Minibinder designs against the Ig-like C2-type domain of human pregnancy-specific beta-1-glycoprotein 3

This site posed the problem of covering exposed hydrophobic side chains on beta strands while accommodating the polar and charged loops around them. Burying the former generally pays, whereas stripping water from the latter carries a cost unless new partners replace it. The target was an Ig-like C2-type domain of human pregnancy-specific beta-1-glycoprotein 3, and the binder was a 68-residue, two-helix minibinder. All structures and effects on binding were computed rather than measured.

Target sequence: PKPSISSSNLYPREDMEAVSLTCDPETPDASYLWWMNGQSLPMTHSLQLSKNKRTLFLFGVTKYTAGPYECEIRNPVSASRSDPVTLN

Starting binder: MTERERRLERSIRTLREMVRIFQNELDELIRQGASEEEIEEARDLLARIKRFLQRVIRLLEEARRAAQ

This is the structural model for those sequences.
Amino acid sequence: PKPSISSSNLYPREDMEAVSLTCDPETPDASYLWWMNGQSLPMTHSLQLSKNKRTLFLFGVTKYTAGPYECEIRNPVSASRSDPVTLN
Amino acid sequence: MTERERRLERSIRTLREMVRIFQNELDELIRQGASEEEIEEARDLLARIKRFLQRVIRLLEEARRAAQ
């Protein structure tokens, strides 16, 4: 099935808000990947992944980290990517 | 309660969740005997999250005072 991204807050403001984005559904034995602006997720201090990579945490949201974000669930036989989510 | 106060409270809830998650990950790295470099990186990340949380808590305190 196609994954979806849930957000703790779709409308954050700069410099004071933290947001979590979660790739749903939880899928045993799968791996998770994240994309921002159609590119692999940049490694920055304000973007952090949980160890299993299912949850992406944003702290200090700016116009440059608004997205769009996509997550992808992969297993050995398939890969499926979510519709994009943009933080406004 | 003001809109700014609501936003700050929401951010604090998310940041506390982050602290819980990354604290557990650090503890697991230590328990499993991960490299000193990996443990130090996890500790530094957790410290940055905690500092950001304290800043947001301070901002909420300021917003509450301004509303009185």

Each design was made from the template, meaning the best design up to that point, and all swaps were in the binder.

1. I49Y put a tyrosine on helix 2 where isoleucine had rested against target F59. The modelled interaction got weaker, and the template stayed as it was. No reliable pose emerged, but the larger ring may have been hard to fit beside that phenylalanine.

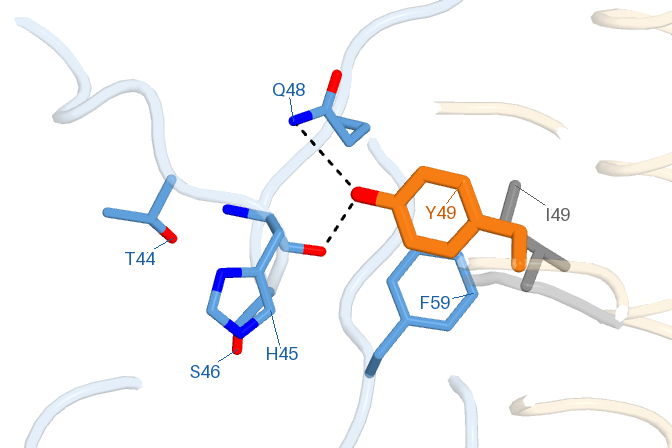
I49Y is shown near target H45, Q48 and F59, with the old side chain gray, the new one orange and target residues blue. The close-ups each come from a single predicted structure, whose polar contacts are dashed; only those that persist from model to model count as bonds in the text.

2. E17N/F22W/F52Y changed both helices. Binder E17 had grazed target S20, F22 had covered target L49, S50 and F57, and F52 had met target M16, F59 and G60. Predicted affinity decreased. The binder could not be placed with confidence, so crowding by the two enlarged aromatics remained only a possibility.

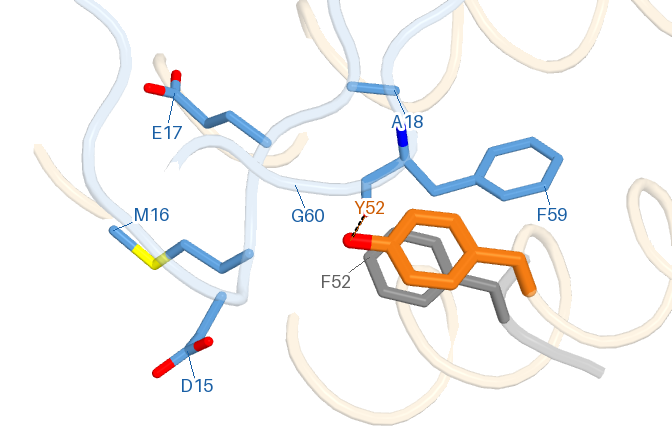
F52Y is shown with target M16, F59 and G60.

3. T14Y replaced a helix 1 threonine that hydrogen-bonded to target S8 and lay against A18, V19 and S20. The swap was predicted to diminish binding greatly. The pose was uncertain, though a position so close to the strand probably lacked room for tyrosine.

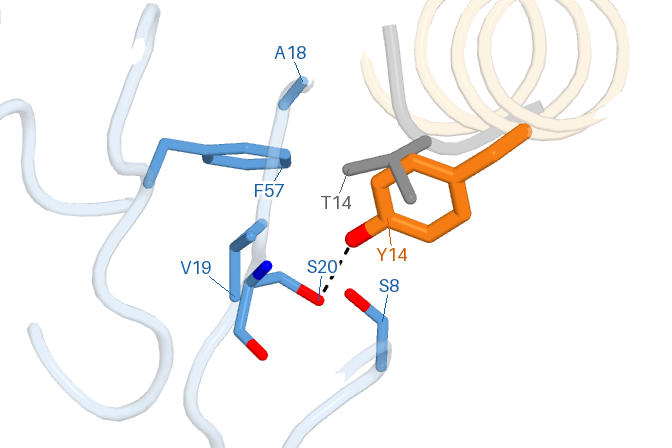
T14Y appears beside target S8, A18, V19 and S20.

4. L29P introduced proline late in helix 1, where leucine had only brushed target K51. Predicted affinity was essentially unchanged, and the swap was not kept. Proline made no lasting target contact. It usually disrupts helices, but was perhaps tolerated this near the helix end.

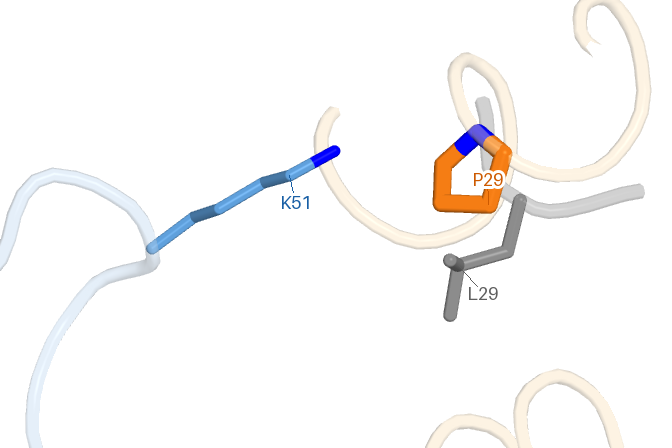
L29P is drawn with target K51.

5. S11I/T14Y/V56F enlarged three side chains. Binder S11 had hydrogen-bonded to the backbone of target M16 and A18, T14 had engaged target S8 and the A18 to S20 stretch, and V56 had scarcely reached target M16. The predicted effect was negative. No dependable pose resulted, and losing two hydrogen-bonding side chains was a plausible cause. The contacts did not explain why the loss was milder than with T14Y alone.

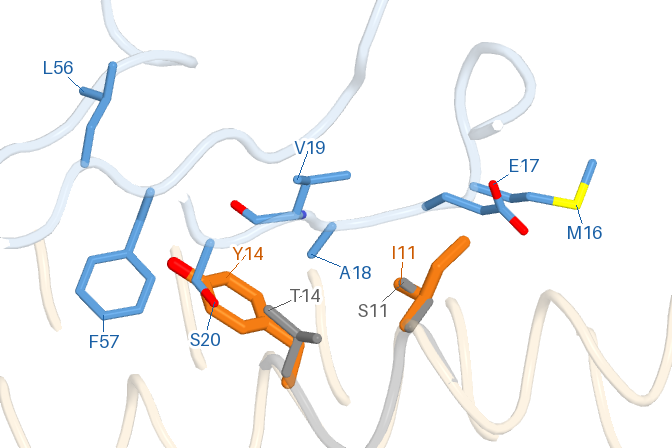
T14Y and S11I are laid onto the earlier pose, near target M16, E17, A18 and S20.

6. In F22M/E25D/R55H, binder F22 had contacted target L49, S50 and F57, E25 had hydrogen-bonded to the backbone of target K51, and R55 had lacked a steady partner. This design was predicted to bind much more tightly and became the template. M22 retained target F57, D25 kept the backbone bond, and H55 stayed unengaged. Binder T14 gained packing against target S8, as did M18 against target V19 and S20. Flexible methionine may have let helix 1 settle closer, although no swap was tested separately.

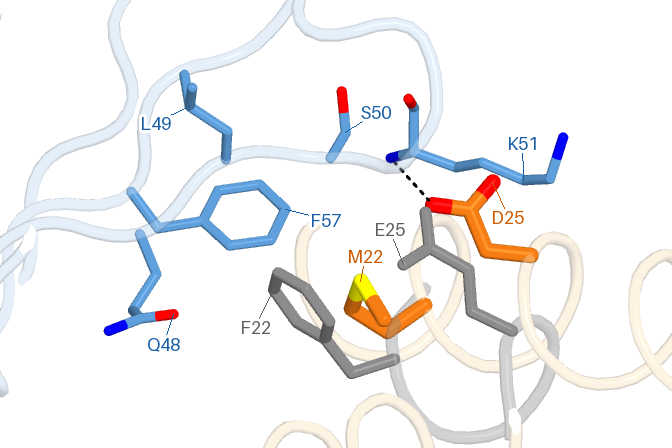
F22M and E25D are shown with target L49, S50, K51 and F57.

7. R4M/I49Y/F52L replaced an arginine paired with target E14, an isoleucine against target F57 and F59, and a phenylalanine against target M16 and A18. Predicted affinity fell sharply. M4 lost the salt bridge, Y49 traded its packing for a hydrogen bond to the backbone of target H45, and L52 touched target F59. Binder M18 and L45 also lost target F59 and F57, respectively, suggesting that one polar bond could not repay poorer coverage of the rings.

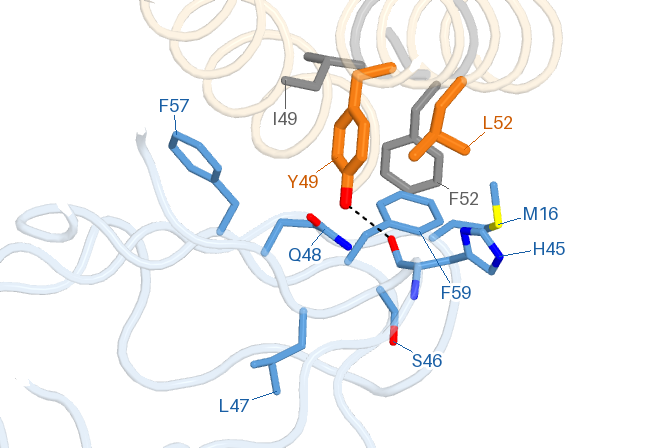
I49Y and F52L appear among target M16, H45, F57 and F59.

8. R10H/I21L/F52I altered binder R10, which had touched target N9, I21, which had met target T55 and F57, and F52, which had covered target M16 and A18. The modelled interaction got far weaker. There was no trustworthy pose to inspect. Both hydrophobic swaps preserved nonpolar character, so shape may have mattered, but the loss of arginine could equally have contributed.

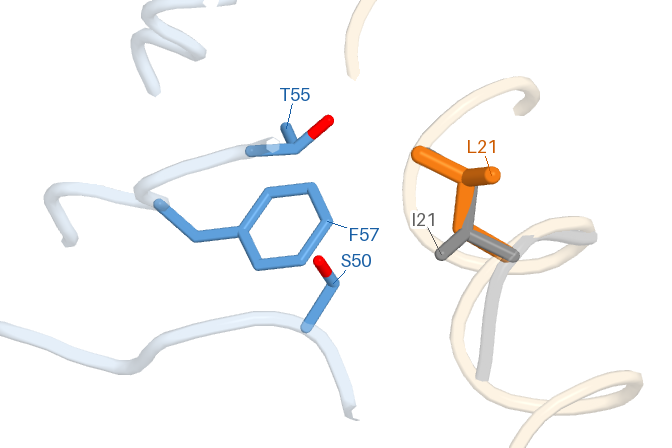
I21L is drawn beside target S50, T55 and F57.

9. L8A/R48E/I49V changed a leucine with no stable target contact, an arginine bonded to the backbone of target H45, and the isoleucine on target F57 and F59. The predicted effect was strongly negative. A8 remained unengaged, E48 and V49 touched only target F59, and binder M18 lost target V19 and S20. The shorter valine or the charge reversal may have unsettled the packing of both helices.

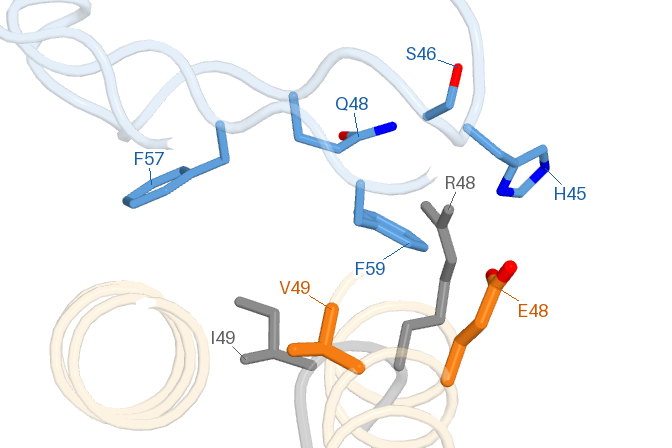
R48E and I49V are shown near target H45, F57 and F59.

10. D25Y removed an aspartate that lay against target K51 and hydrogen-bonded to its backbone. The design was predicted to bind much more weakly, and its placement was uncertain. A carboxylate probably suited this loop because it could accept a backbone hydrogen bond near a positive lysine, an arrangement that bulky, neutral tyrosine would struggle to reproduce.

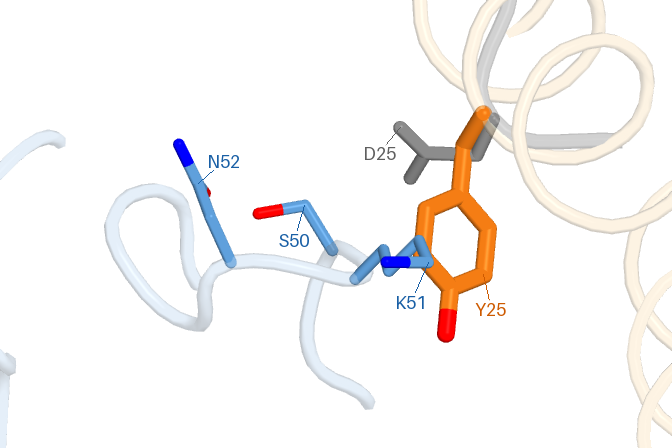
D25Y is laid onto the earlier pose beside target S50, K51 and N52.

11. R48Y exchanged the helix 2 arginine that touched target H45 and bonded to its backbone. Predicted affinity increased, and the swap was carried forward. Y48 lay against target F59, while target A18 gained contact with binder M18 and lost it with F52. Covering an aromatic ring was probably worth more here than an exposed hydrogen bond.

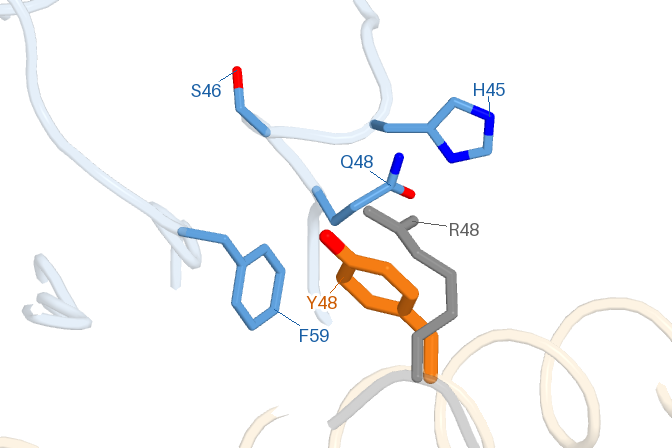
R48Y appears with target H45, Q48 and F59.

12. In R7Y/R31E/Y48M, binder R7 had bonded to the backbone of target Y11 and formed a salt bridge with target E17, while sitting near the like charge of target R13. Binder R31 had no regular partner, and Y48 had covered target F59. The combination was predicted to diminish binding substantially. Y7 touched only target R13, E31 stayed free, and M48 still reached F59. Binder R10 picked up target E17, but L45 lost target F57. Either the lost polar bonds or the lost ring at position 48 could have been responsible.

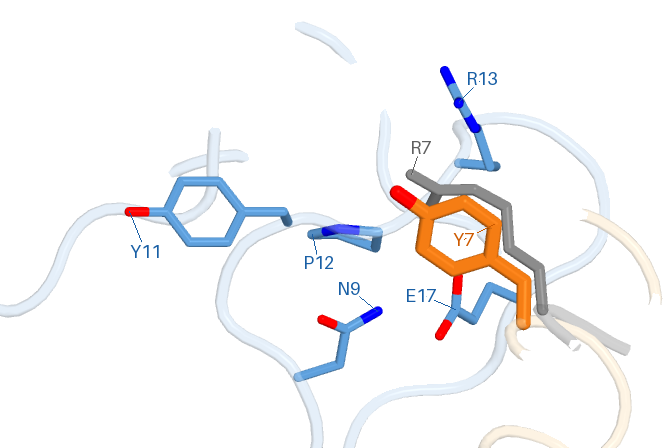
R7Y is shown among target Y11, R13 and E17.

13. R7N/D25E/H55R replaced that same arginine beside target Y11, R13 and E17, lengthened the acid on target K51, and restored arginine where histidine had made no steady contact. The modelled interaction got stronger, making this the template. N7 hydrogen-bonded to target E14, E25 bonded to the backbone of both target K51 and N52, and R55 lay on target M16. Binder R10 paired with target E17, and M22 reached target S50. Relief of repulsion near target R13 and the longer reach of glutamate were both plausible contributors, but neither was isolated.

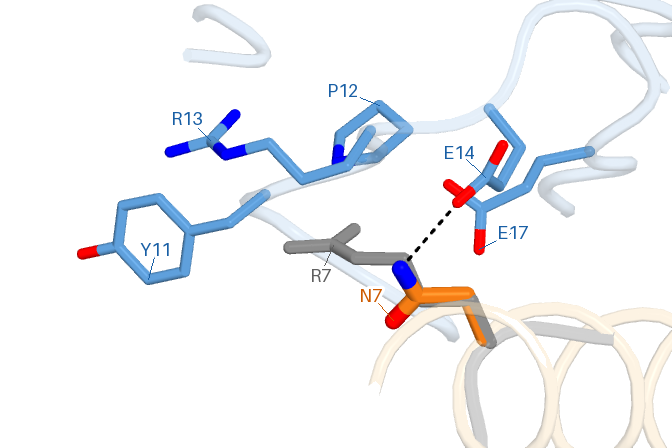
R7N is drawn with target R13, E14 and E17.

14. R10Y/S11Y/L15I altered a stretch of helix 1. Binder R10 had engaged target N9 and E17, S11 had bonded to the backbone of target A18, and L15 had touched target A18 and F59. Predicted affinity decreased steeply. No convincing pose was found, though tyrosine in place of the closely fitted serine may have pushed the helix away.

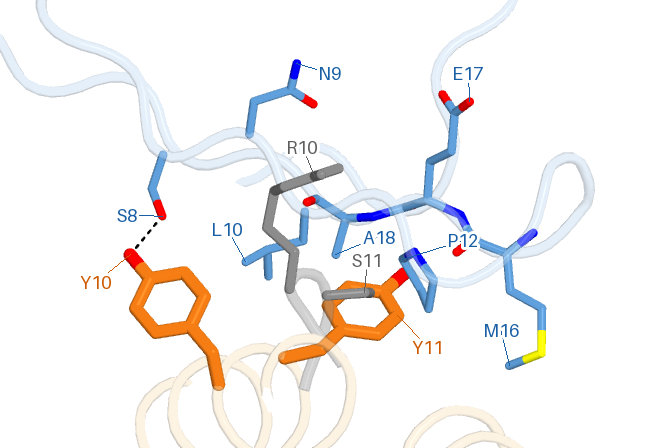
S11Y and R10Y appear near target N9, M16, E17 and A18.

15. L45A shortened a helix 2 leucine that rested on target Q48 and F57. The modelled interaction became much weaker. A45 only skimmed Q48, binder T14 lost target S8, and M22 lost target S50. Despite some new contacts elsewhere, this suggested that leucine both covered target F57 and helped position the whole binder.

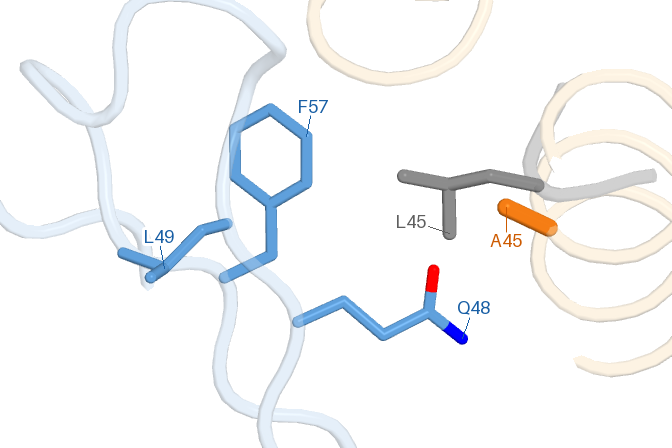
L45A is shown beside target Q48, L49 and F57.

16. I21K/I49Y/R55L changed binder I21 on target F57, I49 on target F57 and F59, and R55 on target M16. The predicted effect was large and negative, with no well-defined pose. A charge beside F57 was probably costly, and tyrosine at position 49 had already lowered predicted affinity on its own.

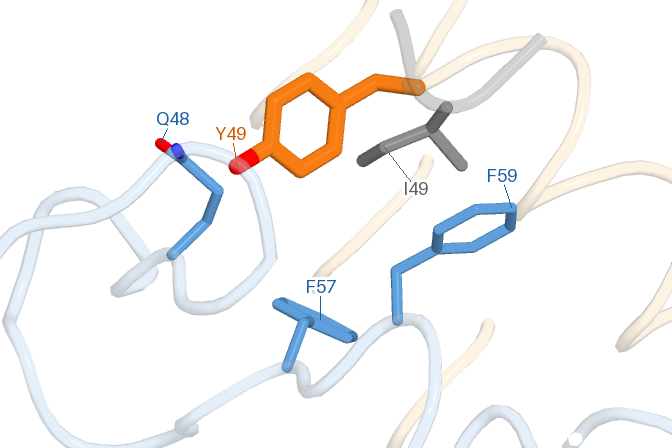
I49Y is drawn with target Q48, F57 and F59.

17. R10N/S11M/I49W replaced the arginine paired with target E17, the serine bonded to target A18, and the isoleucine on target F57 and F59. The design was predicted to bind far more weakly. Its contacts could not be established, but added bulk at two close-fitting positions and loss of the salt bridge were reasonable explanations.

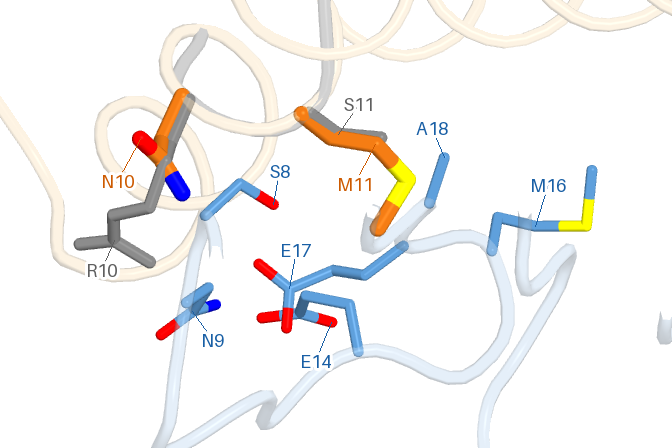
R10N and S11M are laid onto the earlier pose near target N9, M16, E17 and A18.

Design 13 was the best overall and was predicted to bind much more tightly than the start. It carried R7N/F22M/R48Y, since positions 25 and 55 had returned to their original residues.

Final binder: MTERERNLERSIRTLREMVRIMQNELDELIRQGASEEEIEEARDLLAYIKRFLQRVIRLLEEARRAAQ

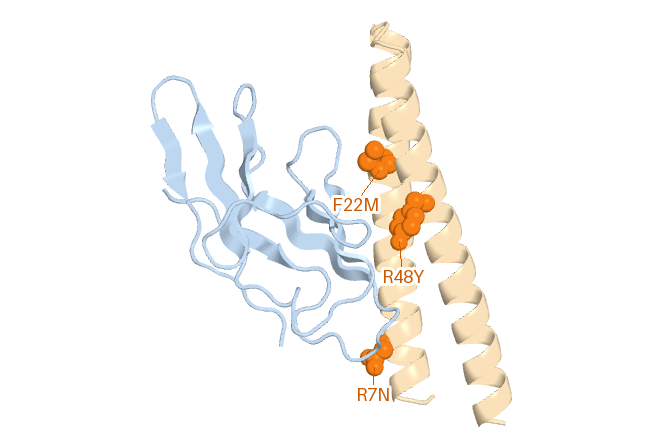
The final complex is shown with the target pale blue, the binder pale orange and side chains that differ from the start as orange spheres.

The predictions favored close hydrophobic coverage of target F57 and F59, supplied by binder L15, M18, I21, M22, L45, Y48 and I49, with F52, R55 and L59 covering target M16. Single swaps supported leucine over alanine at position 45, tyrosine over arginine at 48, and isoleucine over tyrosine at 49. Support for flexible methionine at 22 and neutral asparagine at 7 came only from combined swaps.

Around that core, the predictions favored small hydroxyl side chains at binder positions 11 and 14 for target A18 and S8, and an acid at 25 for the backbone of the target K51 loop. Salt bridges from binder R4, R10 and E38 to target E14, E17 and K51, respectively, completed the modelled rim. The predictions argued against trimming binder L45 and against bulky replacements at 14, 25 and 49, and probably at 11 as well.